# Mutating a nanobody against a bacterial YodC family protein

The target is a bacterial YodC family protein, or possibly one domain of it: MYTRENQFNVGDIVRLKSGGPDMTVQSVEKSSTGLAIDAPREFNGYYICQWFAGKKLEKGRFPEESLESVNK

The starting binder is a 126-residue nanobody: QVQLVESGGGLVQPGGSLRLSCVASGFTDSIDIVSETGWFRQAPGKEREGLSRIDNGPDGTTSYSDSVKGRFTISRDNAKNTVYLQMNSLKPEDTAVYYCARWEFDSTSDRYYDYWGQGTQVTVSS

Structure prediction before any mutation:
């Protein structure tokens, strides 16, 4: 019903609350909020994050609830 | 090439039912792309109106306009890349061209892309 505000921004450093590597928020995922052709698109609760495993760039899609800020 | 193809329209009497299909082809599956599919309709002389929407992701969240809630049901079959609109209890005022549409958000470019089918005619008349 109500819009959801993203806790993290593109470029923020986050990690999974369960552990694992520091990750960079690549994008804040957005979805349509209504049925009109021009309905606003807003944060849908998910982020795409990146991290390196050695020299290999990895990506993942994560719900906000699984993430915490690293630099607090 | 990406395309959306509607089918299942036609002539039906009031109180009848139809099921529309929207087959999507050529779209890329990617973690970077989130998409939704919806149904719209446009009657002569009126603005195109949104009827229903389904998230193409794992949750499959749906929404409906008040004008069709309880009568129309959106659903999907991901194995067939198909989204359906089951239309029950049809009324003459449901007469329109029905369109499926797909919205994609590409997280790598922070851009939205809209794709539309060509439309299928639904006529509800006694």
């Amino acid at each position: 019903m109500y819009t959801r505000e993203n806790q993290f921004n593109v470029g923020d450093i986050v990690r999974l609350k369960s552990g694992g590597p520091d990750m960079t928020v690549q994008s804040v995922e957005k979805s349509s909020t209504g049925l009109a052709i021009d309905a606003p698109r807003e944060f849908n609760g998910y982020y795409i994050c990146q991290w390196f495993a050695g020299k290999k760039l990895e990506k993942g899609r994560f719900p906000e609830e699984s993430l915490e800020s690293v630099n607090k | 090439q990406v395309q959306l193809v509607e089918s299942g329209g036609g002539l039906v009497q009031p109180g009848g039912s139809l099921r529309l299909s929207c087959v999507a082809s050529g779209f890329t599956d990617s973690i970077d792309i989130v998409s939704e599919t919806g149904w719209f309709r446009q009657a002569p002389g009126k603005e195109r109106e949104g009827l229903s929407r389904i998230d193409n992701g794992p949750d499959g969240t749906t929404s409906y306009s008040d004008s069709v809630k309880g009568r129309f049901t959106i659903s999907r079959d991901n194995a067939k890349n198909t989204v359906y609109l089951q239309m029950n209890s049809l009324k003459p005022e449901d007469t329109a061209v029905y369109y499926c549409a797909r919205w994609e958000f590409d997280s790598t470019s922070d851009r939205y892309y809209d794709y539309w089918g060509q439309g299928t005619q639904v006529t509800v008349s006694s």

Numbering is sequential along each chain and follows no antibody scheme. All structures and binding effects here are model predictions, so experiments might show something different.

The nanobody's CDR1 rests against target E29, S31, S32 and K59 to R61. CDR2 meets target S32, G34 and L35, while CDR3 reaches target E29 and R41. Framework residues F40, R48 and W116 gather around target I37. Each design is compared with its parent, the best sequence so far.

## W103E and Y112E

Both aromatic residues sit in CDR3 and lean on target R41. For this binder, replacing them with glutamates is predicted to hinder binding, so the parent stays. The variant cannot be placed reliably, but it seems that charge complementary to arginine does not make up for the lost rings.

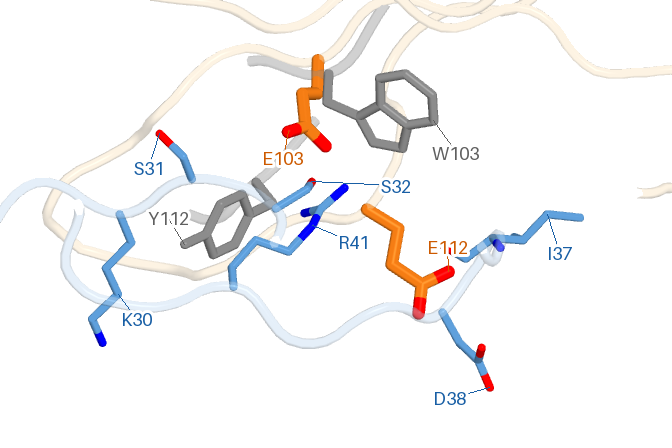
W103E and Y112E, overlaid on the parent's pose near target I37 and R41, with old side chains gray, new ones orange and target residues blue. These views use one predicted model apiece and draw its polar contacts as dashes; the description keeps to bonds found in a majority of the models.

## I31Q and F105D

I31 in CDR1 lies across target K59, G60 and R61, and F105 in CDR3 touches target E29. With I31Q and F105D, the binder is predicted to bind less tightly, and both are dropped. The binding geometry is uncertain, though lost hydrophobic surface is a plausible cause.

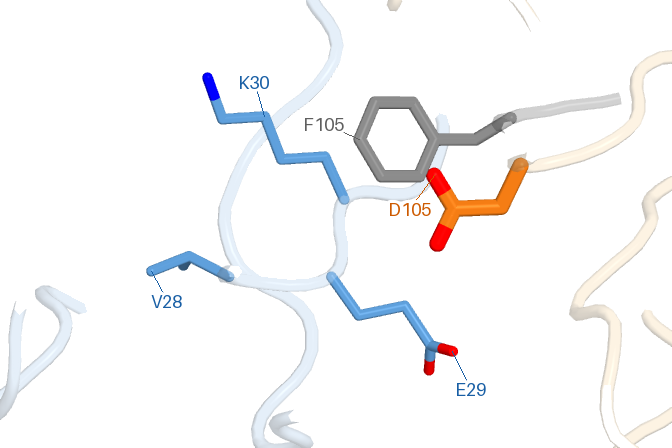
F105D, overlaid on the parent's pose beside target V28, E29 and K30.

## G57R and Y112W

G57 in CDR2 has no lasting contact, while Y112 leans on target R41. Binding is modelled for G57R with Y112W, which helps, and this design becomes the parent.

R57 lies against target N44 and Y46 and hydrogen-bonds to the backbone of that N44. W112 stays on target R41, although binder D114 loses its salt bridge there. Arginine's added reach may explain the gain, but neither mutation is tested alone.

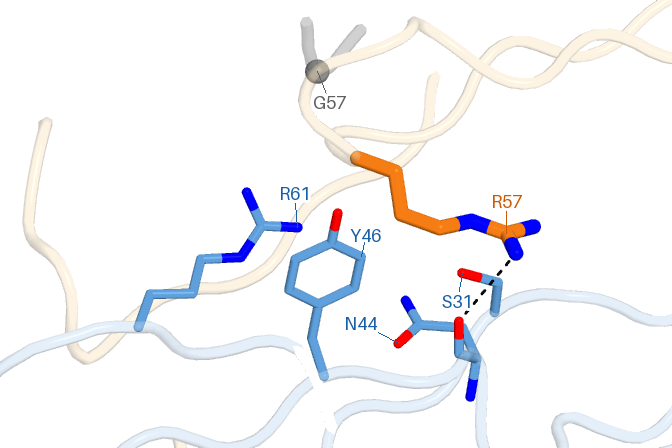
G57R with target S31, N44, Y46 and R61.

## D110E and W112Q

In CDR3, D110 makes no consistent contact and W112 rests on target R41. For this binder, D110E with W112Q is predicted to help binding, and both carry forward.

Q112 hydrogen-bonds to target R41 and the backbone of target I37, while E110 grazes target K30. Directed polar bonds may suit this spot better than a bulky ring. Elsewhere, binder W103 settles on target I37, and binder R57 now lies along target R61 and pairs with target E29.

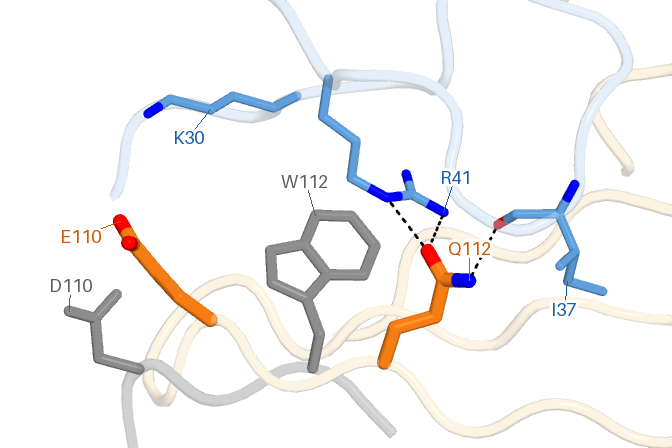
W112Q and D110E with target K30, I37 and R41.

## S30D and W103I

S30 in CDR1 has no regular partner, whereas W103 presses on target I37 and bonds to its backbone. With S30D and W103I, the binder is expected to bind much less tightly, so neither is kept.

D30 finds no partner, and I103 touches target R41 instead. The nanobody shifts, pulling its I31 off target K59 to R61. An aromatic ring at 103 may help hold the overall orientation.

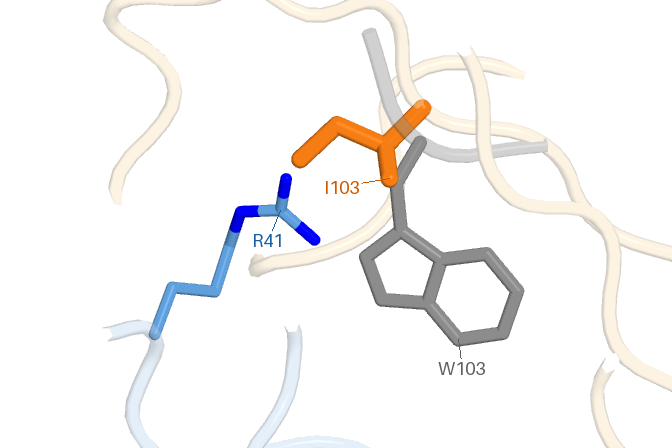
W103I beside target R41, with the parent overlaid on the new pose.

## I31Y, R57K, F105M and T108D

I31 covers target I48 and K59 to R61, and R57 engages target E29 and R61. F105 rests on target R41, while T108 in CDR3 brushes target Q26. Binding is modelled for the four mutations, which together hurt it badly. The parent stays.

In a shifted pose, Y31 retains only target K59, K57 moves to target N44 and Y46, M105 lies along target S27 to E29, and D108 has no stable contact. The rearrangement probably costs more than it supplies.

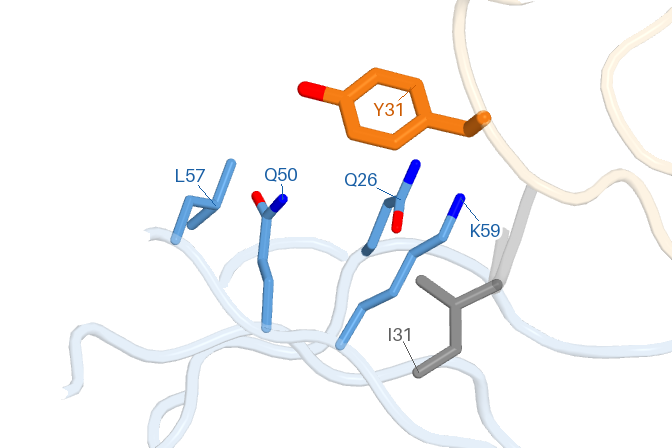
I31Y near target Q26, Q50, L57 and K59, with the parent overlaid on the new pose.

## F105W and Q112E

F105 and Q112 both touch target R41, and Q112 also bonds to the backbone of target I37. For this binder, F105W with Q112E hinders predicted binding and is set aside.

W105 moves to target K30. E112 forms a salt bridge with target R41, but binder E36 loses its own. Glutamate also lacks glutamine's amide donor, a likely reason the backbone bond disappears.

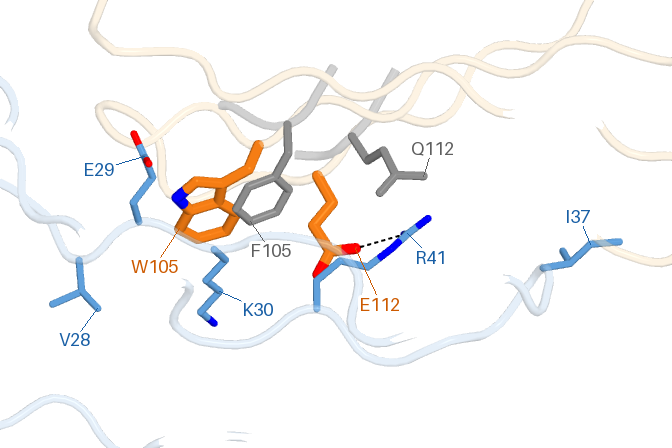
F105W and Q112E with target K30, I37 and R41.

## W103L and F105E

W103 holds target I37, and F105 leans on target R41. With W103L and F105E, the binder is predicted to bind far less tightly, leaving the parent unchanged.

Both new side chains touch target R41, with E105 forming a salt bridge, while binder Q112 loses its hydrogen bonds. As before, an added acid seems a poor trade for aromatic packing.

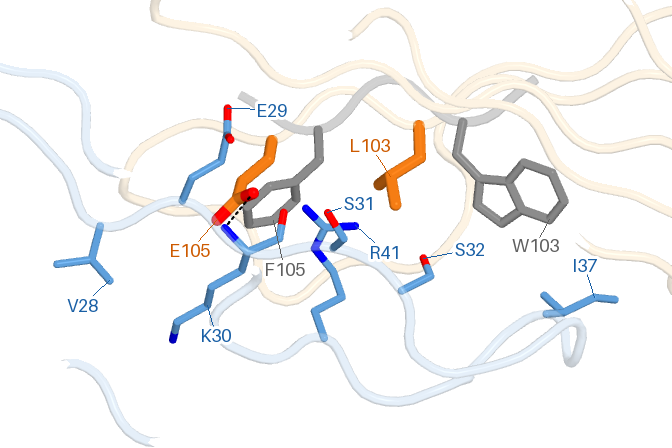
F105E and W103L with target K30, I37 and R41.

## P58D and T108R

P58 in CDR2 has no settled contact, and T108 only skims target Q26. Binding is computed for P58D with T108R, which helps, giving a new parent.

R108 lies against target Q26 despite the nearby positive charge of target K59, and binder D32 regains a hydrogen bond to that glutamine. D58 has no partner. Better contact around target Q26 may be responsible, though an effect of removing proline cannot be excluded.

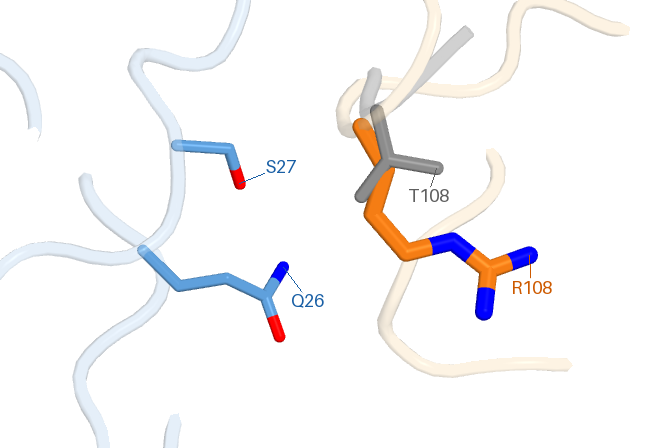
T108R with target Q26 and S27.

## R57Y and R108Q

R57 pairs with target E29 and lies along target R61, while R108 touches target Q26. For this binder, R57Y with R108Q is predicted to hinder binding severely, so both arginines stay.

Y57 still meets target R61 but cannot form the salt bridge, and Q108 disengages. The pose shifts, suggesting that one or both arginines help position the nanobody.

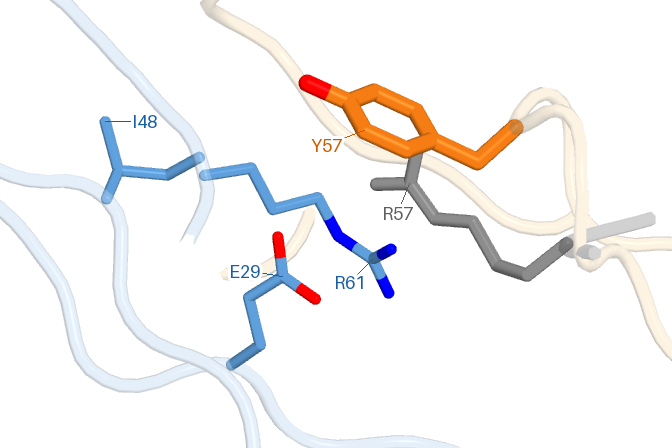
R57Y with target E29, I48 and R61.

## D32Y, R57E, A101M and R108M

D32 in CDR1 bonds to target Q26 and pairs with target K59. R57 bridges to target E29, A101 in CDR3 grazes target I37, and R108 meets target Q26. With these four mutations, the binder is expected to bind much less tightly, and none is kept.

Y32 hydrogen-bonds to target Q26 and K59, and M108 still touches target Q26. E57 scarcely reaches target R61, and M101 has no partner. Losing the salt bridges from binder positions 32, 57 and 110 is a likely cost.

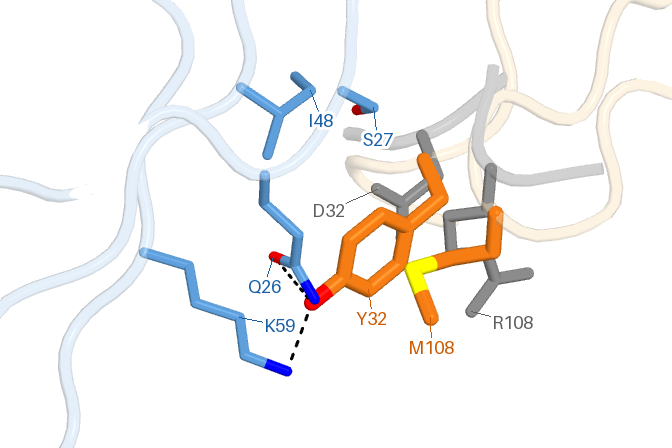
D32Y and R108M with target Q26, S27, I48 and K59.

## D32S and S107G

D32 engages target Q26 and K59, while S107 in CDR3 lightly touches target S27 to E29. Binding is modelled for D32S with S107G, which hurts it greatly. The parent stands.

Binder S32 keeps the hydrogen bond to target Q26 but loses the salt bridge. That points to a need for negative charge here, although glycine may also loosen CDR3.

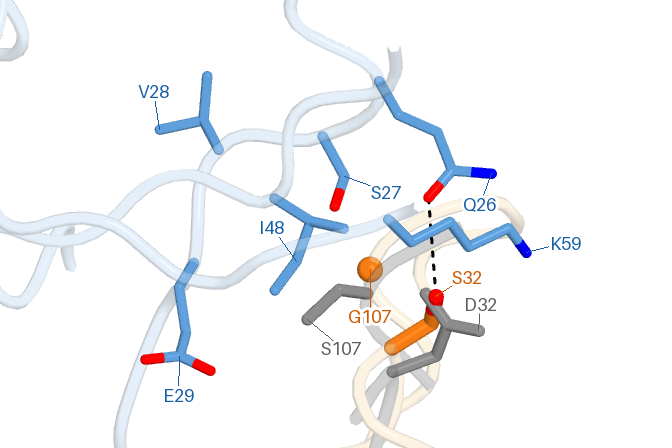
D32S and S107G with target Q26, S27, E29 and K59.

## V34R and S107Q

V34 in CDR1 sits against target E29, which S107 also brushes. For this binder, V34R with S107Q is predicted to hinder binding sharply, and the pair is discarded.

R34 gains a salt bridge to target E29 and hydrogen bonds to target K30 and S31, while Q107 rests on target E29. However, R34 also approaches target R41 and R61. Repulsion or crowding may outweigh the new bonds.

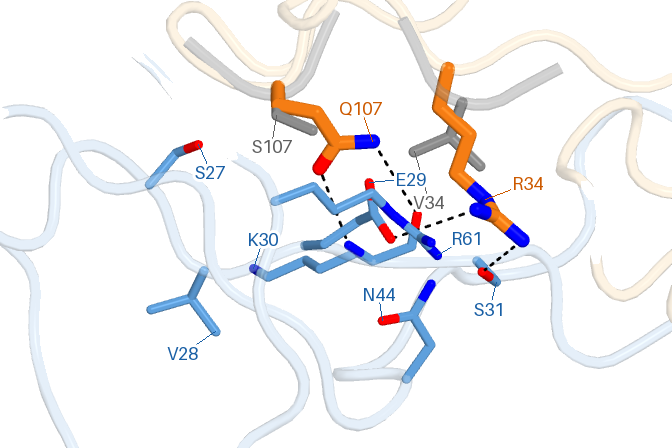
V34R and S107Q with target E29, K30, S31 and R61.

## W103F, S107T, R111K and D114V

All four positions lie in CDR3. W103 and D114 touch target I37, S107 skims target S27 to E29, and R111 has no regular contact. With these mutations, the binder is predicted to bind more tightly, and all enter the parent.

F103 stays on target I37 without tryptophan's backbone bond, and binder F40 joins it. T107 hydrogen-bonds to target S27 and touches target E29, while K111 and V114 lack partners. Threonine's hydroxyl and methyl groups may fit this strand well, but the credit cannot be divided.

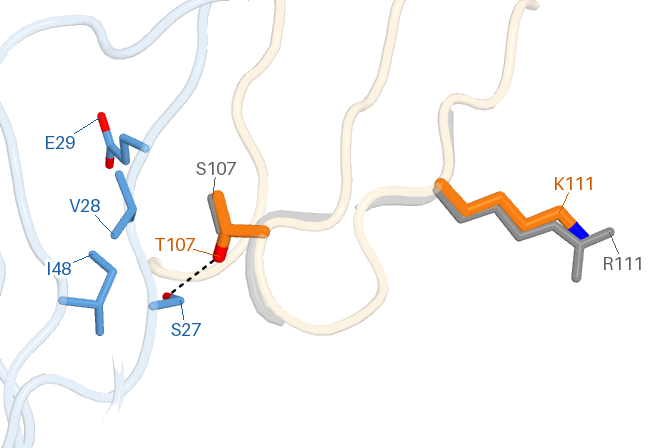
S107T and R111K with target S27, V28, E29 and I48.

## D58E and E110R

D58 has no stable contact, while E110 forms a salt bridge with target K30 in this parent. Binding is computed for D58E with E110R, which hurts it, so neither carries forward.

Neither new residue engages the target, and binder F105 loses its contact with target K30. Reversing the charge facing that lysine is the simplest explanation.

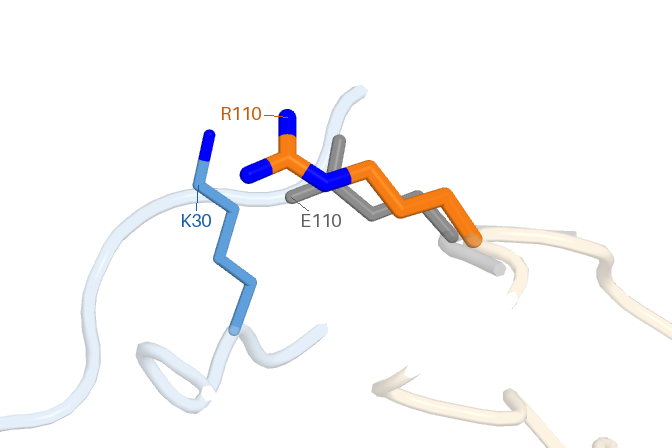
E110R with target K30.

## E36K and R57H

E36 in CDR1 pairs with target R41 and bonds to the backbone of target S32. R57 pairs with target E29. For this binder, E36K with R57H greatly hinders predicted binding, and the parent remains.

K36 only grazes target S31 and S32, and H57 loses steady contact. Both salt bridges vanish, which probably drives the decline.

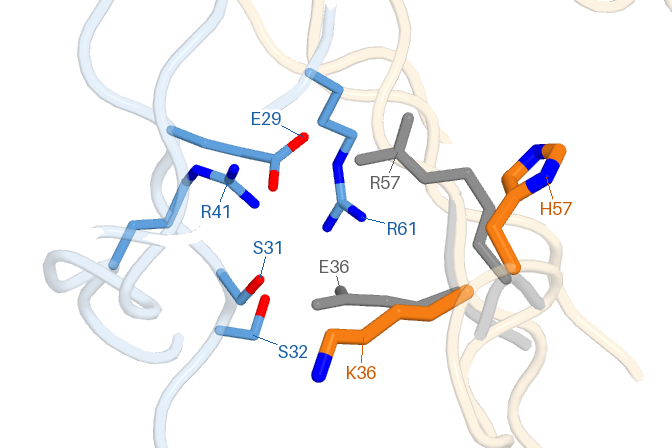
E36K and R57H with target E29, S32, R41 and R61.

## I31F and V34L

I31 spans target I48 and K59 to R61, and V34 touches target E29. With the larger side chains of I31F and V34L, the binder is expected to bind far less tightly. Both are dropped.

F31 loses target I48 but keeps the rest, while L34 adds target S31. These modest changes do not explain so large a decline, though space may be tight.

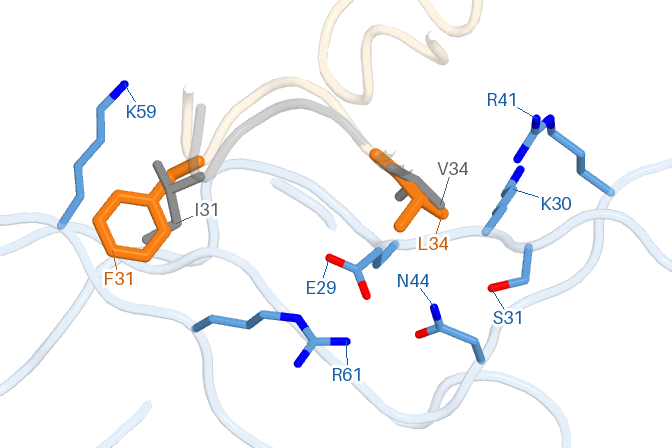
I31F and V34L with target E29, S31, K59 and R61.

## E36D and T107E

E36 links target R41 and the backbone of target S32, while T107 meets target S27 and E29. Binding is modelled for E36D with T107E, which hurts it badly, so the parent is retained.

The shorter D36 keeps the salt bridge but loses the backbone bond. E107 keeps threonine's contacts but brings negative charge beside target E29. Reduced reach and repulsion could both contribute.

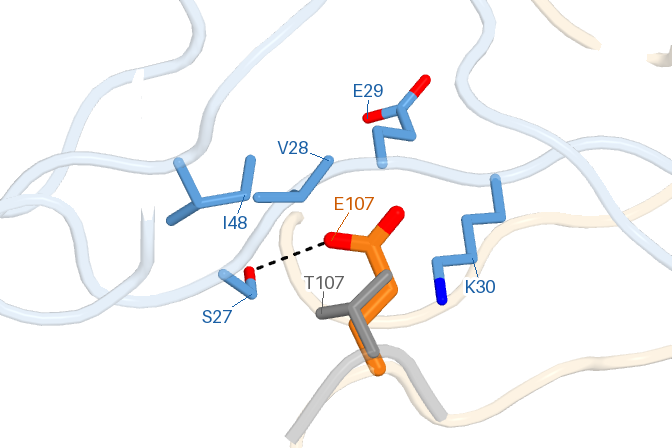
T107E with target S27, V28, E29 and K30.

## I31R and R108G

I31 covers target I48 and K59 to R61, and R108 now only brushes target Q26 and S27. For this binder, I31R with R108G is predicted to hinder binding strongly, and neither is kept.

R31 touches only target K59, bonding to its backbone, and G108 has no lasting contact. The new bond apparently cannot replace isoleucine's broad packing, and glycine may add unhelpful flexibility.

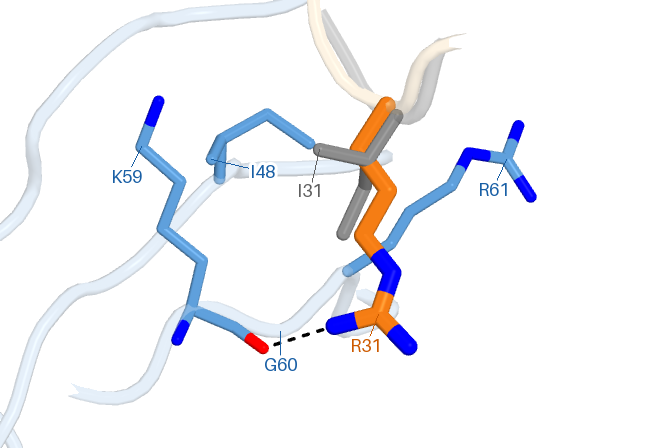
I31R with target I48, K59, G60 and R61.

## What the predictions favor

The best design, predicted to bind far better than the start, is: QVQLVESGGGLVQPGGSLRLSCVASGFTDSIDIVSETGWFRQAPGKEREGLSRIDNRDDGTTSYSDSVKGRFTISRDNAKNTVYLQMNSLKPEDTAVYYCARFEFDTRSEKQYVYWGQGTQVTVSS

It carries G57R, P58D, W103F, S107T, T108R, D110E, R111K, Y112Q and D114V, and its interface is modelled with confidence.

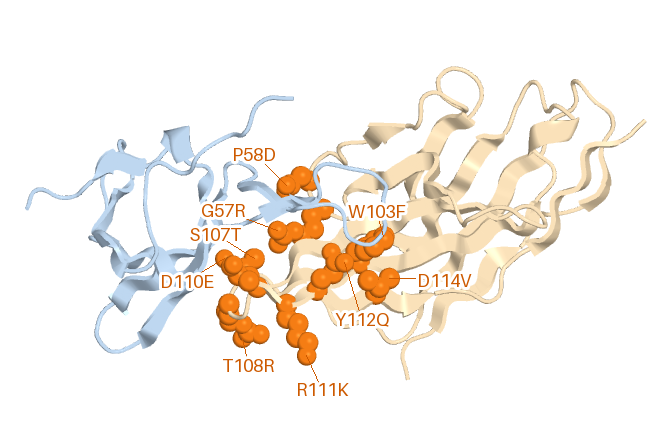
The final complex, with the target pale blue, the binder pale orange and side chains that differ from the start as orange spheres.

Because mutations always come in groups, preferences at single positions are inferences. The predictions favor matched charges: binder D32 with target K59, E36 with target R41, R57 with target E29, and E110 with target K30.

They also favor compact, branched hydrophobic residues in CDR1, with I31 over target I48 and K59 to R61, and V34 against target E29. Aromatic F40, F103 and W116 surround target I37, while F105 lies on target K30 and R41.

Neutral hydrogen-bonding groups suit binder positions 107 and 112, with threonine facing target S27 and glutamine linking target I37 and R41. Binder R53, never varied, holds target S32, L35 and A36. Arginine is favored at binder position 108, although its final contact is light.

The predictions argue against extra bulk at binder positions 31 and 34, nonaromatic residues at 103 and 105, acids at 107 and 112, and removing or reversing the paired charges. A new salt bridge appears to be worth little when it displaces packing or hydrogen bonds that already fit.